# A nanobody at the strand edge of a plastocyanin-like domain

An arginine sits in the middle of the binding site on this target, a plastocyanin-like domain-containing protein from Janthinobacterium. It projects from a strand that also carries hydrophobic residues and a lysine. The binder is a 125-residue nanobody. All structures and binding outcomes here are computed, not measured.

Target sequence: MALAIAQRKIADKPLTVRIKQHDTITLDWTTDEIVNIHLHGYDQLLTVKPGETNAMRINAAVQGRFPVSAHGYGAQAEGKGKQHKHHRETPLMYLEVLPR

Starting nanobody: EVQLVESGGGLVEAGGSLRLSCVASGLTYRLQYLAWFRQVPGQEREFVSHINGIGGSTYYADSVKGRFTISRDNAKNAMYLQMNELKPDDTAVYYCAADEDVNVNPDLKEYIEFWGQGTQVTVSS

Residues are numbered sequentially along each chain, without an antibody numbering scheme. The arginine is target R18. The nanobody's CDR3 runs alongside it, with binder V102 and V104 hydrogen bonding backbone to backbone with the target strand. CDR1 meets the target loop holding D12 and K13, and I54 of CDR2 rests on target L3 and L15.

Every change is made in the nanobody. Each variant is built from, and compared with, the current lead, which at first is the starting design.

## The paired strand and its neighbours

Variant 1 combines Y29->E and V102->N. Y29 lies against target D12 and K13, while V102 touches target M1, L15 and V17 and pairs with the backbone of T16 and R18. If these changes are made, the binder is predicted to bind far worse. No reliable pose emerges. Glutamate would bring negative charge near target D12, and asparagine would put a polar amide in a hydrophobic patch, so either could be responsible.

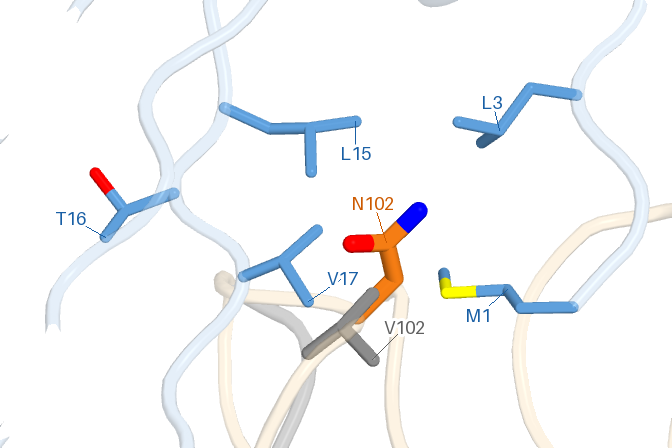
V102->N near target M1, L15 and V17, with the variant laid onto the earlier pose, the old side chain in gray, the new one in orange and target residues in blue. The close-ups each come from a single predicted structure, whose polar contacts are dashed; some don't hold up in repeat predictions, and the text doesn't count them.

Variant 2 carries D99->Q, V102->M and L108->Q. D99 forms a salt bridge with target R18, V102 fills the hydrophobic patch, and L108 lies across target R18, I19 and K20. The predicted binding is much weaker than that of the current lead, and the binder cannot be placed with confidence. A charge, a strand-favoring branched residue and a nonpolar contact all disappear together, so their effects cannot be separated.

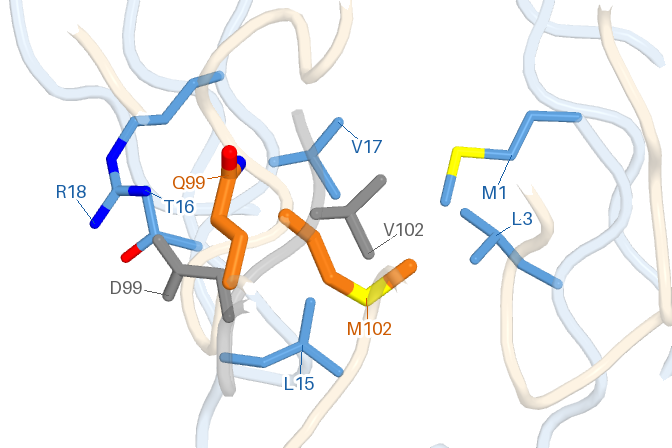
V102->M and D99->Q near target L15, V17 and R18, with the variant laid onto the earlier pose.

Variant 3 pairs N105->D with I112->A. N105 touches target K20 and hydrogen bonds to target D23, whereas I112 makes no lasting contact. The modelled complex is likely tighter than with the current lead. D105 stays against K20 and forms a salt bridge with target R100, although it also sits near the like charge of D23. The flanking positive charges may outweigh that repulsion, but A112, still out of contact, could contribute indirectly. This variant becomes the current lead.

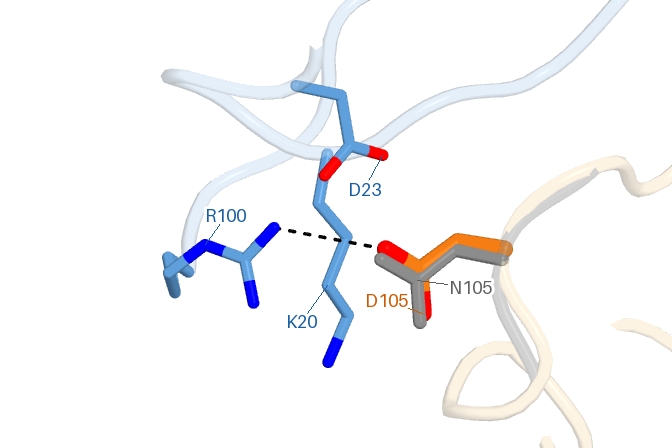
N105->D among target K20, D23 and R100.

## CDR3 around target R18

Variant 4 makes the single change D99->A, at the aspartate that pairs with target R18. When it is introduced, the predicted complex is far weaker, with no dependable pose. Since nothing else changes, the loss belongs to position 99. The carboxylate probably holds the arginine in place against CDR3, which a methyl group cannot do.

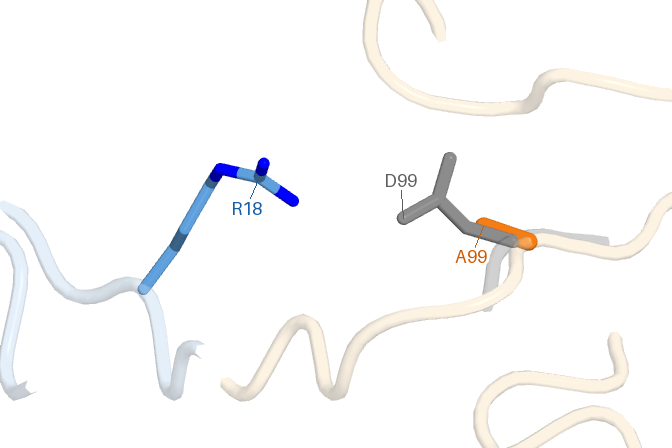
D99->A beside target R18.

Variant 5 combines D99->Y with D107->Y, replacing the partner of target R18 and an aspartate resting against target K20. The computed interaction loses a great deal of strength against the current lead, and its geometry is uncertain. Removing D99 could explain this alone, so little is learned about position 107.

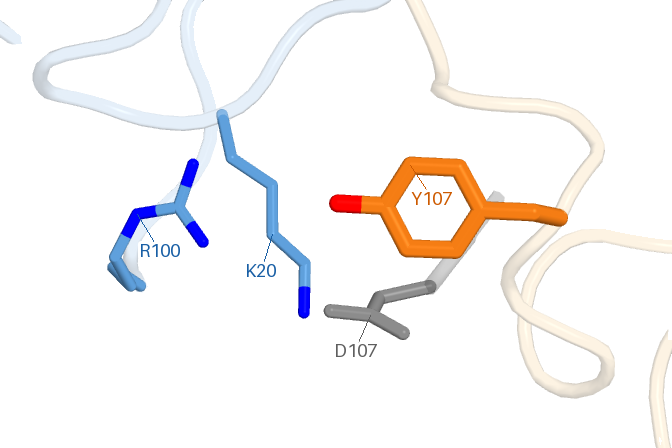
D107->Y near target K20 and R100, with the variant laid onto the earlier pose.

Variant 6 carries D101->S and N103->Y. D101 forms a salt bridge with target R18, touches target T16 and hydrogen bonds to its backbone. N103 hydrogen bonds to R18. With these changes, the binder is expected to bind far worse, and no convincing pose is found. The arginine may miss its polar partners, or the tyrosine may be too bulky beside it.

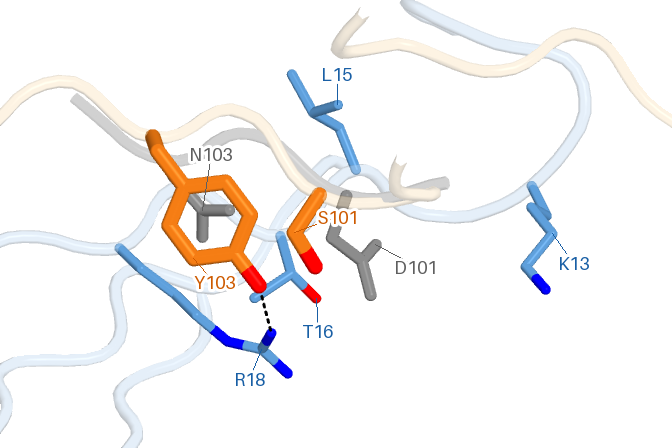
D101->S and N103->Y near target K13, T16 and R18.

Variant 7 makes Y29->F and L108->F. The tyrosine touches target D12 and K13, and the leucine covers target R18, I19 and K20. Predicted binding is weaker than that of the current lead. F108 keeps the leucine's contacts and reaches target L98, and binder V102 picks up target L15, but F29 touches only D12. The missing hydroxyl may matter beside this charged loop, or the ring at 108 may fit less well despite its longer reach.

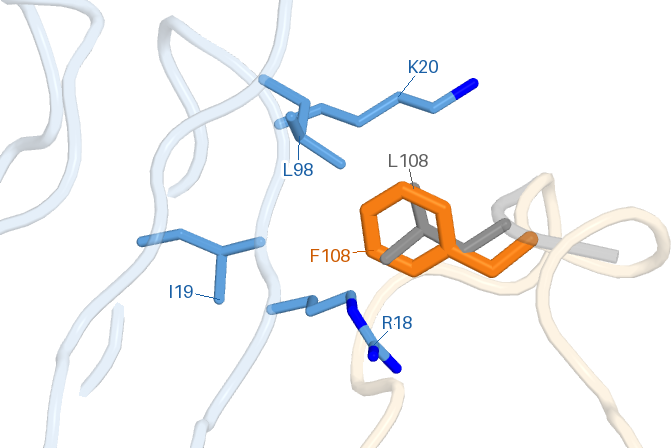
L108->F against target R18, I19, K20 and L98.

Variant 8 combines N103->I with D105->N. N103 hydrogen bonds to target R18, and D105 lies by target K20 and D23 while bridging to target R100. The modelled complex is likely no different in strength from the current lead, which is retained. I103 only grazes R18, and binder V104 loses target I25. However, N105 hydrogen bonds to D23 and the K20 backbone, and binder D107 gains a salt bridge with K20. These gains may offset the losses, suggesting that neither N103 nor the charge at 105 is indispensable.

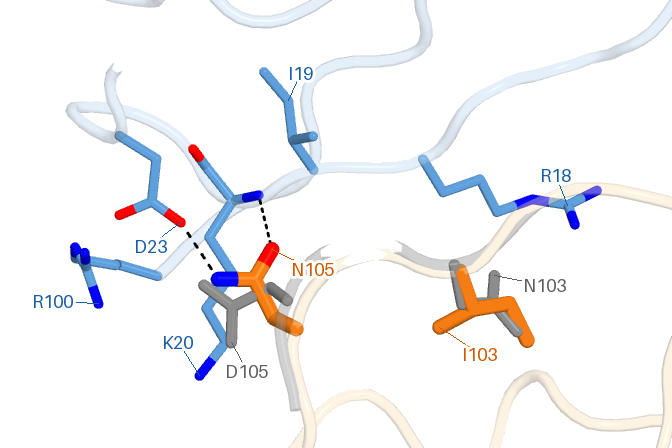
D105->N and N103->I near target R18, K20, D23 and R100.

Variant 9 carries D101->T, D107->P and Y111->L. D101 engages target T16 and R18, D107 touches target K20, and Y111 rests on target R18 and L98. When these changes are introduced, the complex is predicted to be much weaker and has no trustworthy pose. Losing two acids near a basic surface is a plausible cause, as is the backbone restriction imposed by proline.

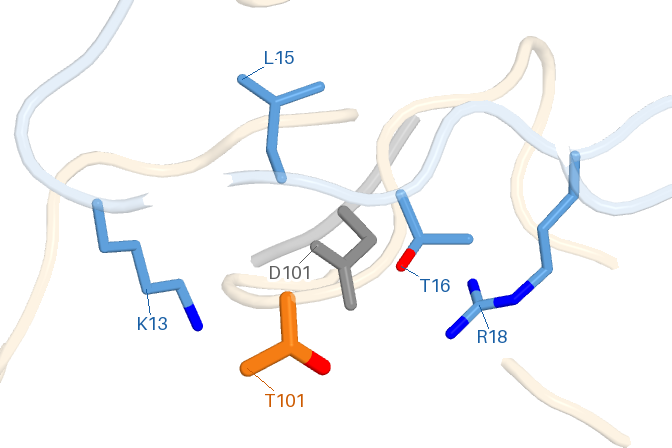
D101->T near target K13, T16 and R18, with the variant laid onto the earlier pose.

Variant 10 makes only D99->H, again at the salt bridge to target R18. The predicted interaction loses much of its strength, and the binder finds no clear placement. Histidine can hydrogen bond but is mostly neutral. Taken with the alanine result, this suggests that position 99 needs a compact, negatively charged side chain.

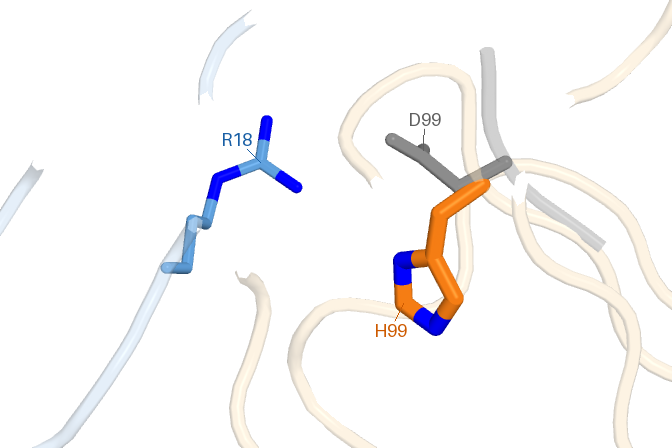
D99->H beside target R18, with the variant laid onto the earlier pose.

## The flanks of the site

Variant 11 makes Y111->H, where the tyrosine lies against target R18 and L98. With this change, the binder is predicted to bind better. H111 keeps the contact with R18 and gives up L98. The smaller ring may sit more comfortably beside the arginine, though the contacts do not explain the gain. This variant becomes the current lead.

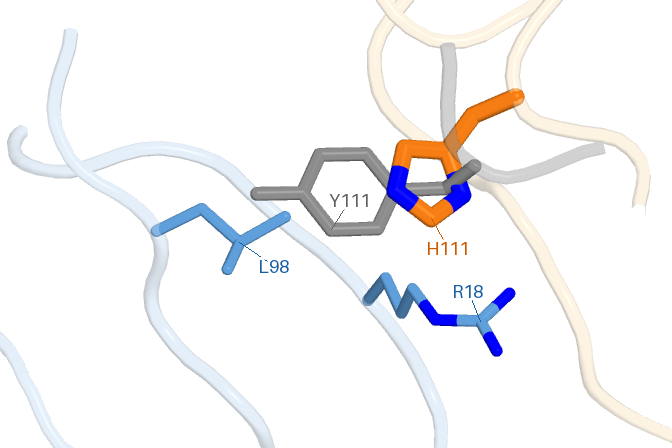
Y111->H near target R18 and L98.

Variant 12 pairs R30->S in CDR1 with G53->R in CDR2. R30 makes a backbone hydrogen bond to target D12, and G53 has no persistent contact. Computed binding is far weaker than that of the current lead. The pose shifts, and neither new residue holds on to the target. Binder Y29, I54 and D105 lose target D12, L3 and D23, respectively. A large charged residue in place of glycine may distort CDR2, although this variant alone cannot exclude an effect of the serine.

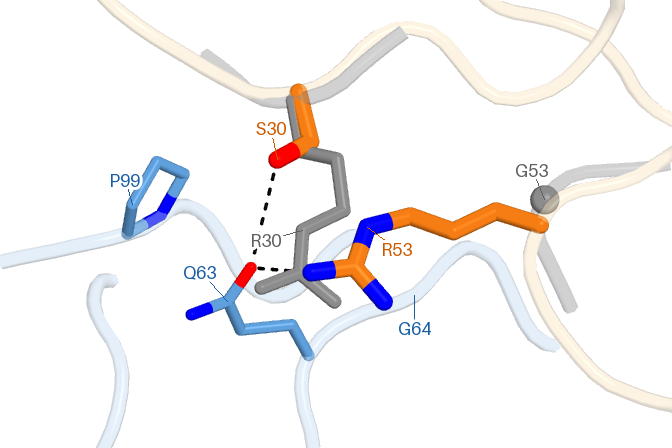
R30->S and G53->R with target Q63, G64 and P99, the old binder laid onto the new pose.

Variant 13 makes only Y29->L, replacing the ring that lies against target D12 and K13. The modelled complex is likely far looser than with the current lead. L29 makes no steady contact, and binder R30 loses its hydrogen bond to D12. Target K13 trades its salt bridge with binder D101 for one with binder E100. The tyrosine therefore appears to hold CDR1 against this loop, consistent with the predicted losses in the variants carrying glutamate or phenylalanine here.

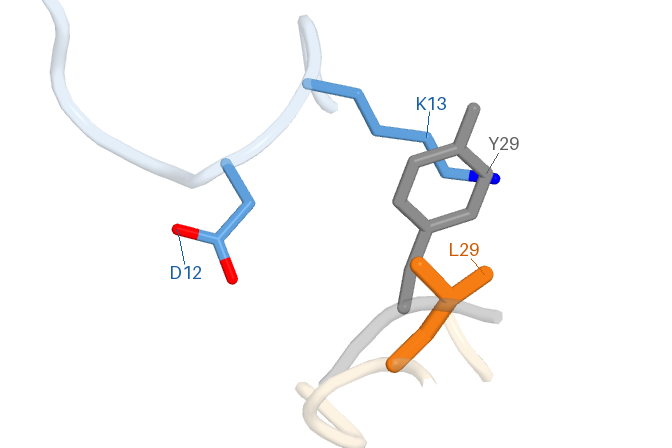
Y29->L near target D12 and K13.

Variant 14 carries R30->S, L34->M and H111->Y. R30 bonds through the backbone to target D12, L34 stays clear of the target, and H111 touches target R18. The predicted complex is about as tight as before, so the current lead stands. S30 keeps the backbone bond and adds a side-chain hydrogen bond to D12. M34 remains out of contact, and Y111 touches target L98 instead of R18. The serine may compensate for giving up histidine, and its fit here points to G53->R as the likelier problem in variant 12.

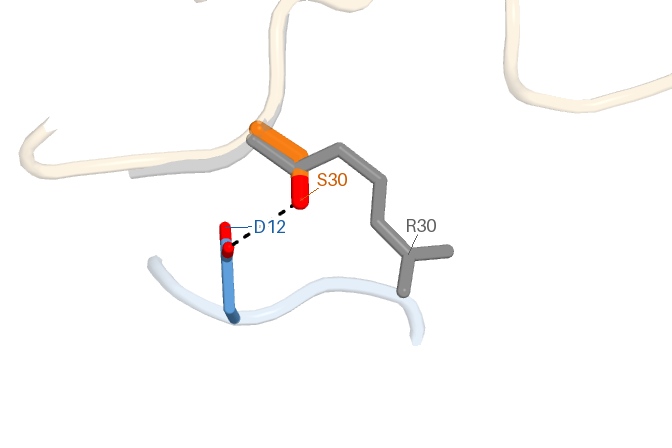
R30->S beside target D12.

Variant 15 combines R30->S and H111->Y with N52->L. R30 and H111 contact target D12 and R18, respectively, while N52 in CDR2 has no regular partner on the target. The predicted interaction gains strength over the current lead. S30 again bonds to D12, and Y111 rests on target L98. L52 makes no lasting contact, but nearby binder I54 now reaches target M1. Binder D105 loses contact with target D23, and binder D107 loses a salt bridge with target R100.

This variant differs from variant 14 only at positions 34 and 52. Leucine at 52 may reposition CDR2 favorably, although methionine at 34 may also have held that variant back. All three changes enter the current lead.

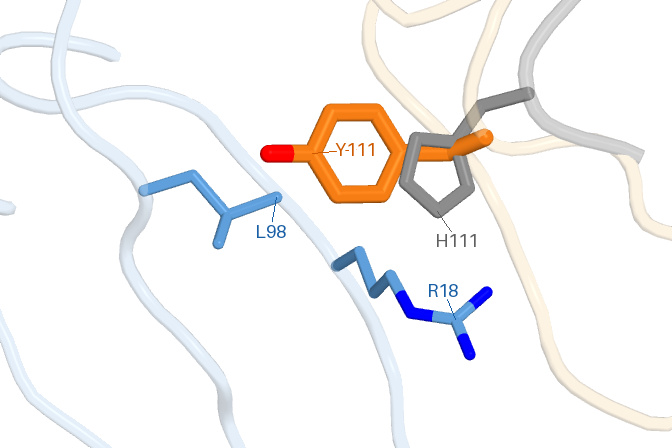
H111->Y near target R18 and L98.

## The length of CDR3 and its supporting loops

Variant 16 carries D101->S, N103->I and D105->N. In the current lead, D101 bridges to target K13 and R18 and bonds to the T16 backbone, N103 bonds to R18, and D105 bridges to target R100. If these changes are made, the binder is expected to bind worse. S101 merely touches T16, I103 skims R18, and N105 keeps only target K20. Binder E100 pairs with K13 and V102 gains target L15, while I54 loses target M1. The changes at 103 and 105 were tolerated together in an earlier lead, so the loss of D101 is the likeliest cause.

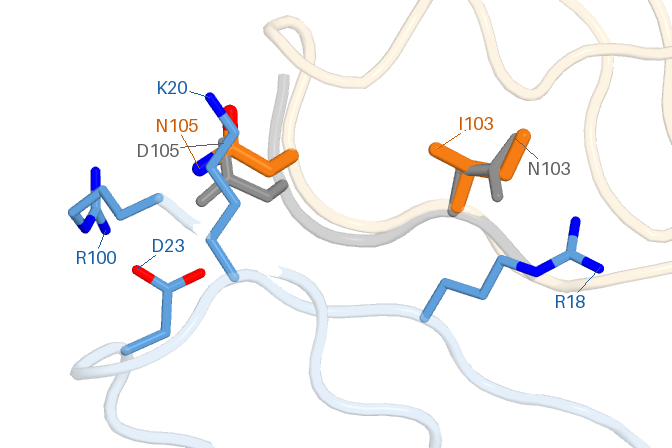
D105->N and N103->I among target R18, K20, D23 and R100.

Variant 17 combines D101->L, V102->Q and D105->A. The aspartates pair with target K13, R18 and R100, and V102 touches target M1 and V17 from within the paired strand. Predicted binding is far weaker than that of the current lead, with no credible pose. Nonpolar groups now face charges and a polar group faces the hydrophobic patch, so several mismatches may contribute.

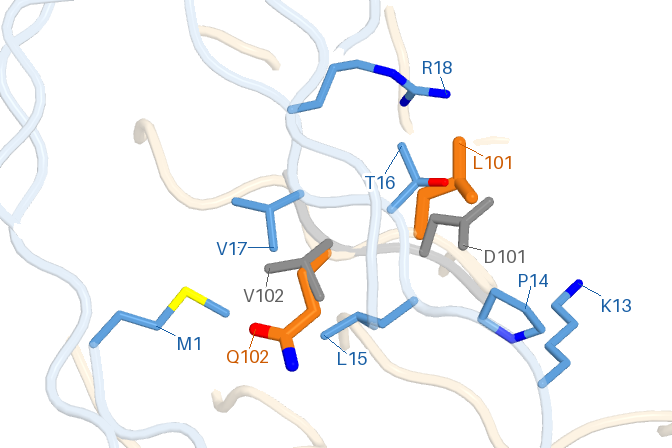
V102->Q and D101->L near target M1, K13, V17 and R18.

Variant 18 restores three starting residues through S30->R, L52->N and D105->N. S30 bonds to target D12, L52 is out of contact, and D105 bridges to target R100. The modelled complex is likely looser than with the current lead. R30 keeps only the backbone bond to D12, and N52 stays out of contact. N105 bonds to target D23 and the K20 backbone, and binder D107 pairs with K20, but I54 loses target M1 and L108 loses target I19. The replaced residues appear useful as a group, though their shares remain unknown.

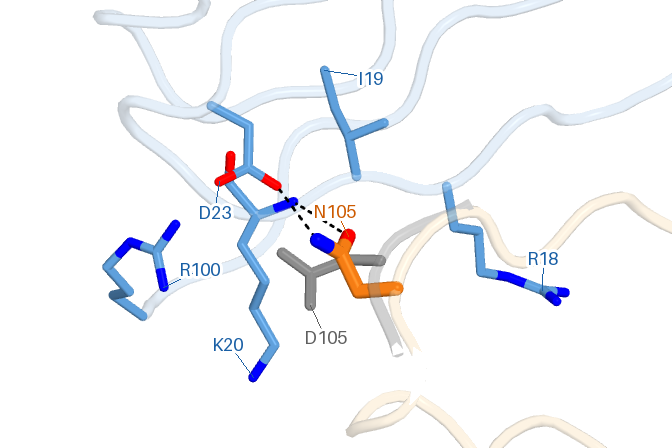
D105->N near target K20, D23 and R100.

Variant 19 pairs K109->P with Y111->F. K109 makes no sustained contact, and Y111 rests on target L98. When these changes are introduced, the predicted complex is far weaker, and no pose can be trusted. Proline may bend CDR3 out of its binding shape, but an effect of the lost hydroxyl cannot be ruled out.

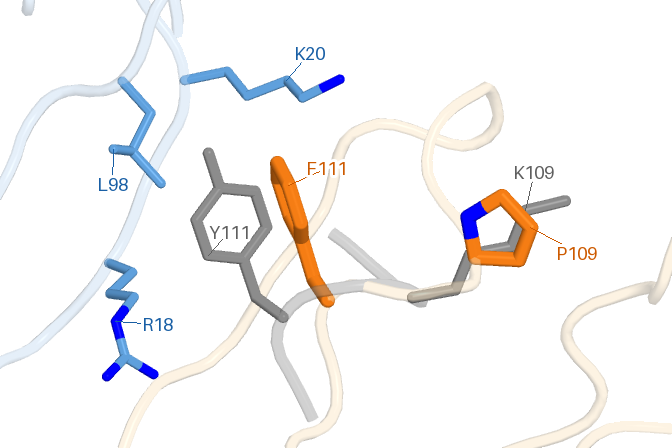
Y111->F and K109->P near target R18, K20 and L98, with the variant laid onto the earlier pose.

## What the target asks of a binder

The best design is variant 15, which differs from the start by R30->S, N52->L, N105->D and I112->A. It is predicted to bind far better than the starting nanobody, and its interface is modelled with confidence.

Final nanobody: EVQLVESGGGLVEAGGSLRLSCVASGLTYSLQYLAWFRQVPGQEREFVSHILGIGGSTYYADSVKGRFTISRDNAKNAMYLQMNELKPDDTAVYYCAADEDVNVDPDLKEYAEFWGQGTQVTVSS

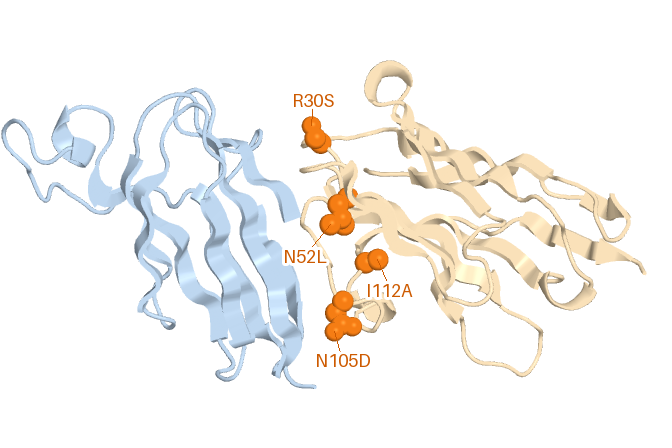
The whole final complex, with the target in pale blue, the binder in pale orange and the side chains that differ from the start as orange spheres.

The predictions favor a CDR3 that pairs with the target strand and surrounds target R18 with acids. The evidence is clearest for aspartate at binder position 99. It also supports D101, which reaches target K13 and T16 as well. Binder V102 and V104 supply the backbone pairing and small branched side chains for the hydrophobic surface, while L108 covers target R18 through K20. These three are reasonable to keep, although none was changed alone and V104 was never varied.

At the flanks, the predictions favor tyrosine at binder position 29 against target D12 and K13. They also favor S30, L52 and D105 as a set, with binder I54 resting on target M1, L3 and L15. There appears to be some freedom at 103 and 105, and position 111 accepts tyrosine or histidine, with histidine ahead in the one direct comparison.

The changes most clearly to avoid are removing the charge at 99 and replacing the ring at 29 with leucine. Polar or longer residues at 102, arginine at 53 and proline at 107 or 109 also warrant caution, since each appears only in combinations predicted to bind far worse.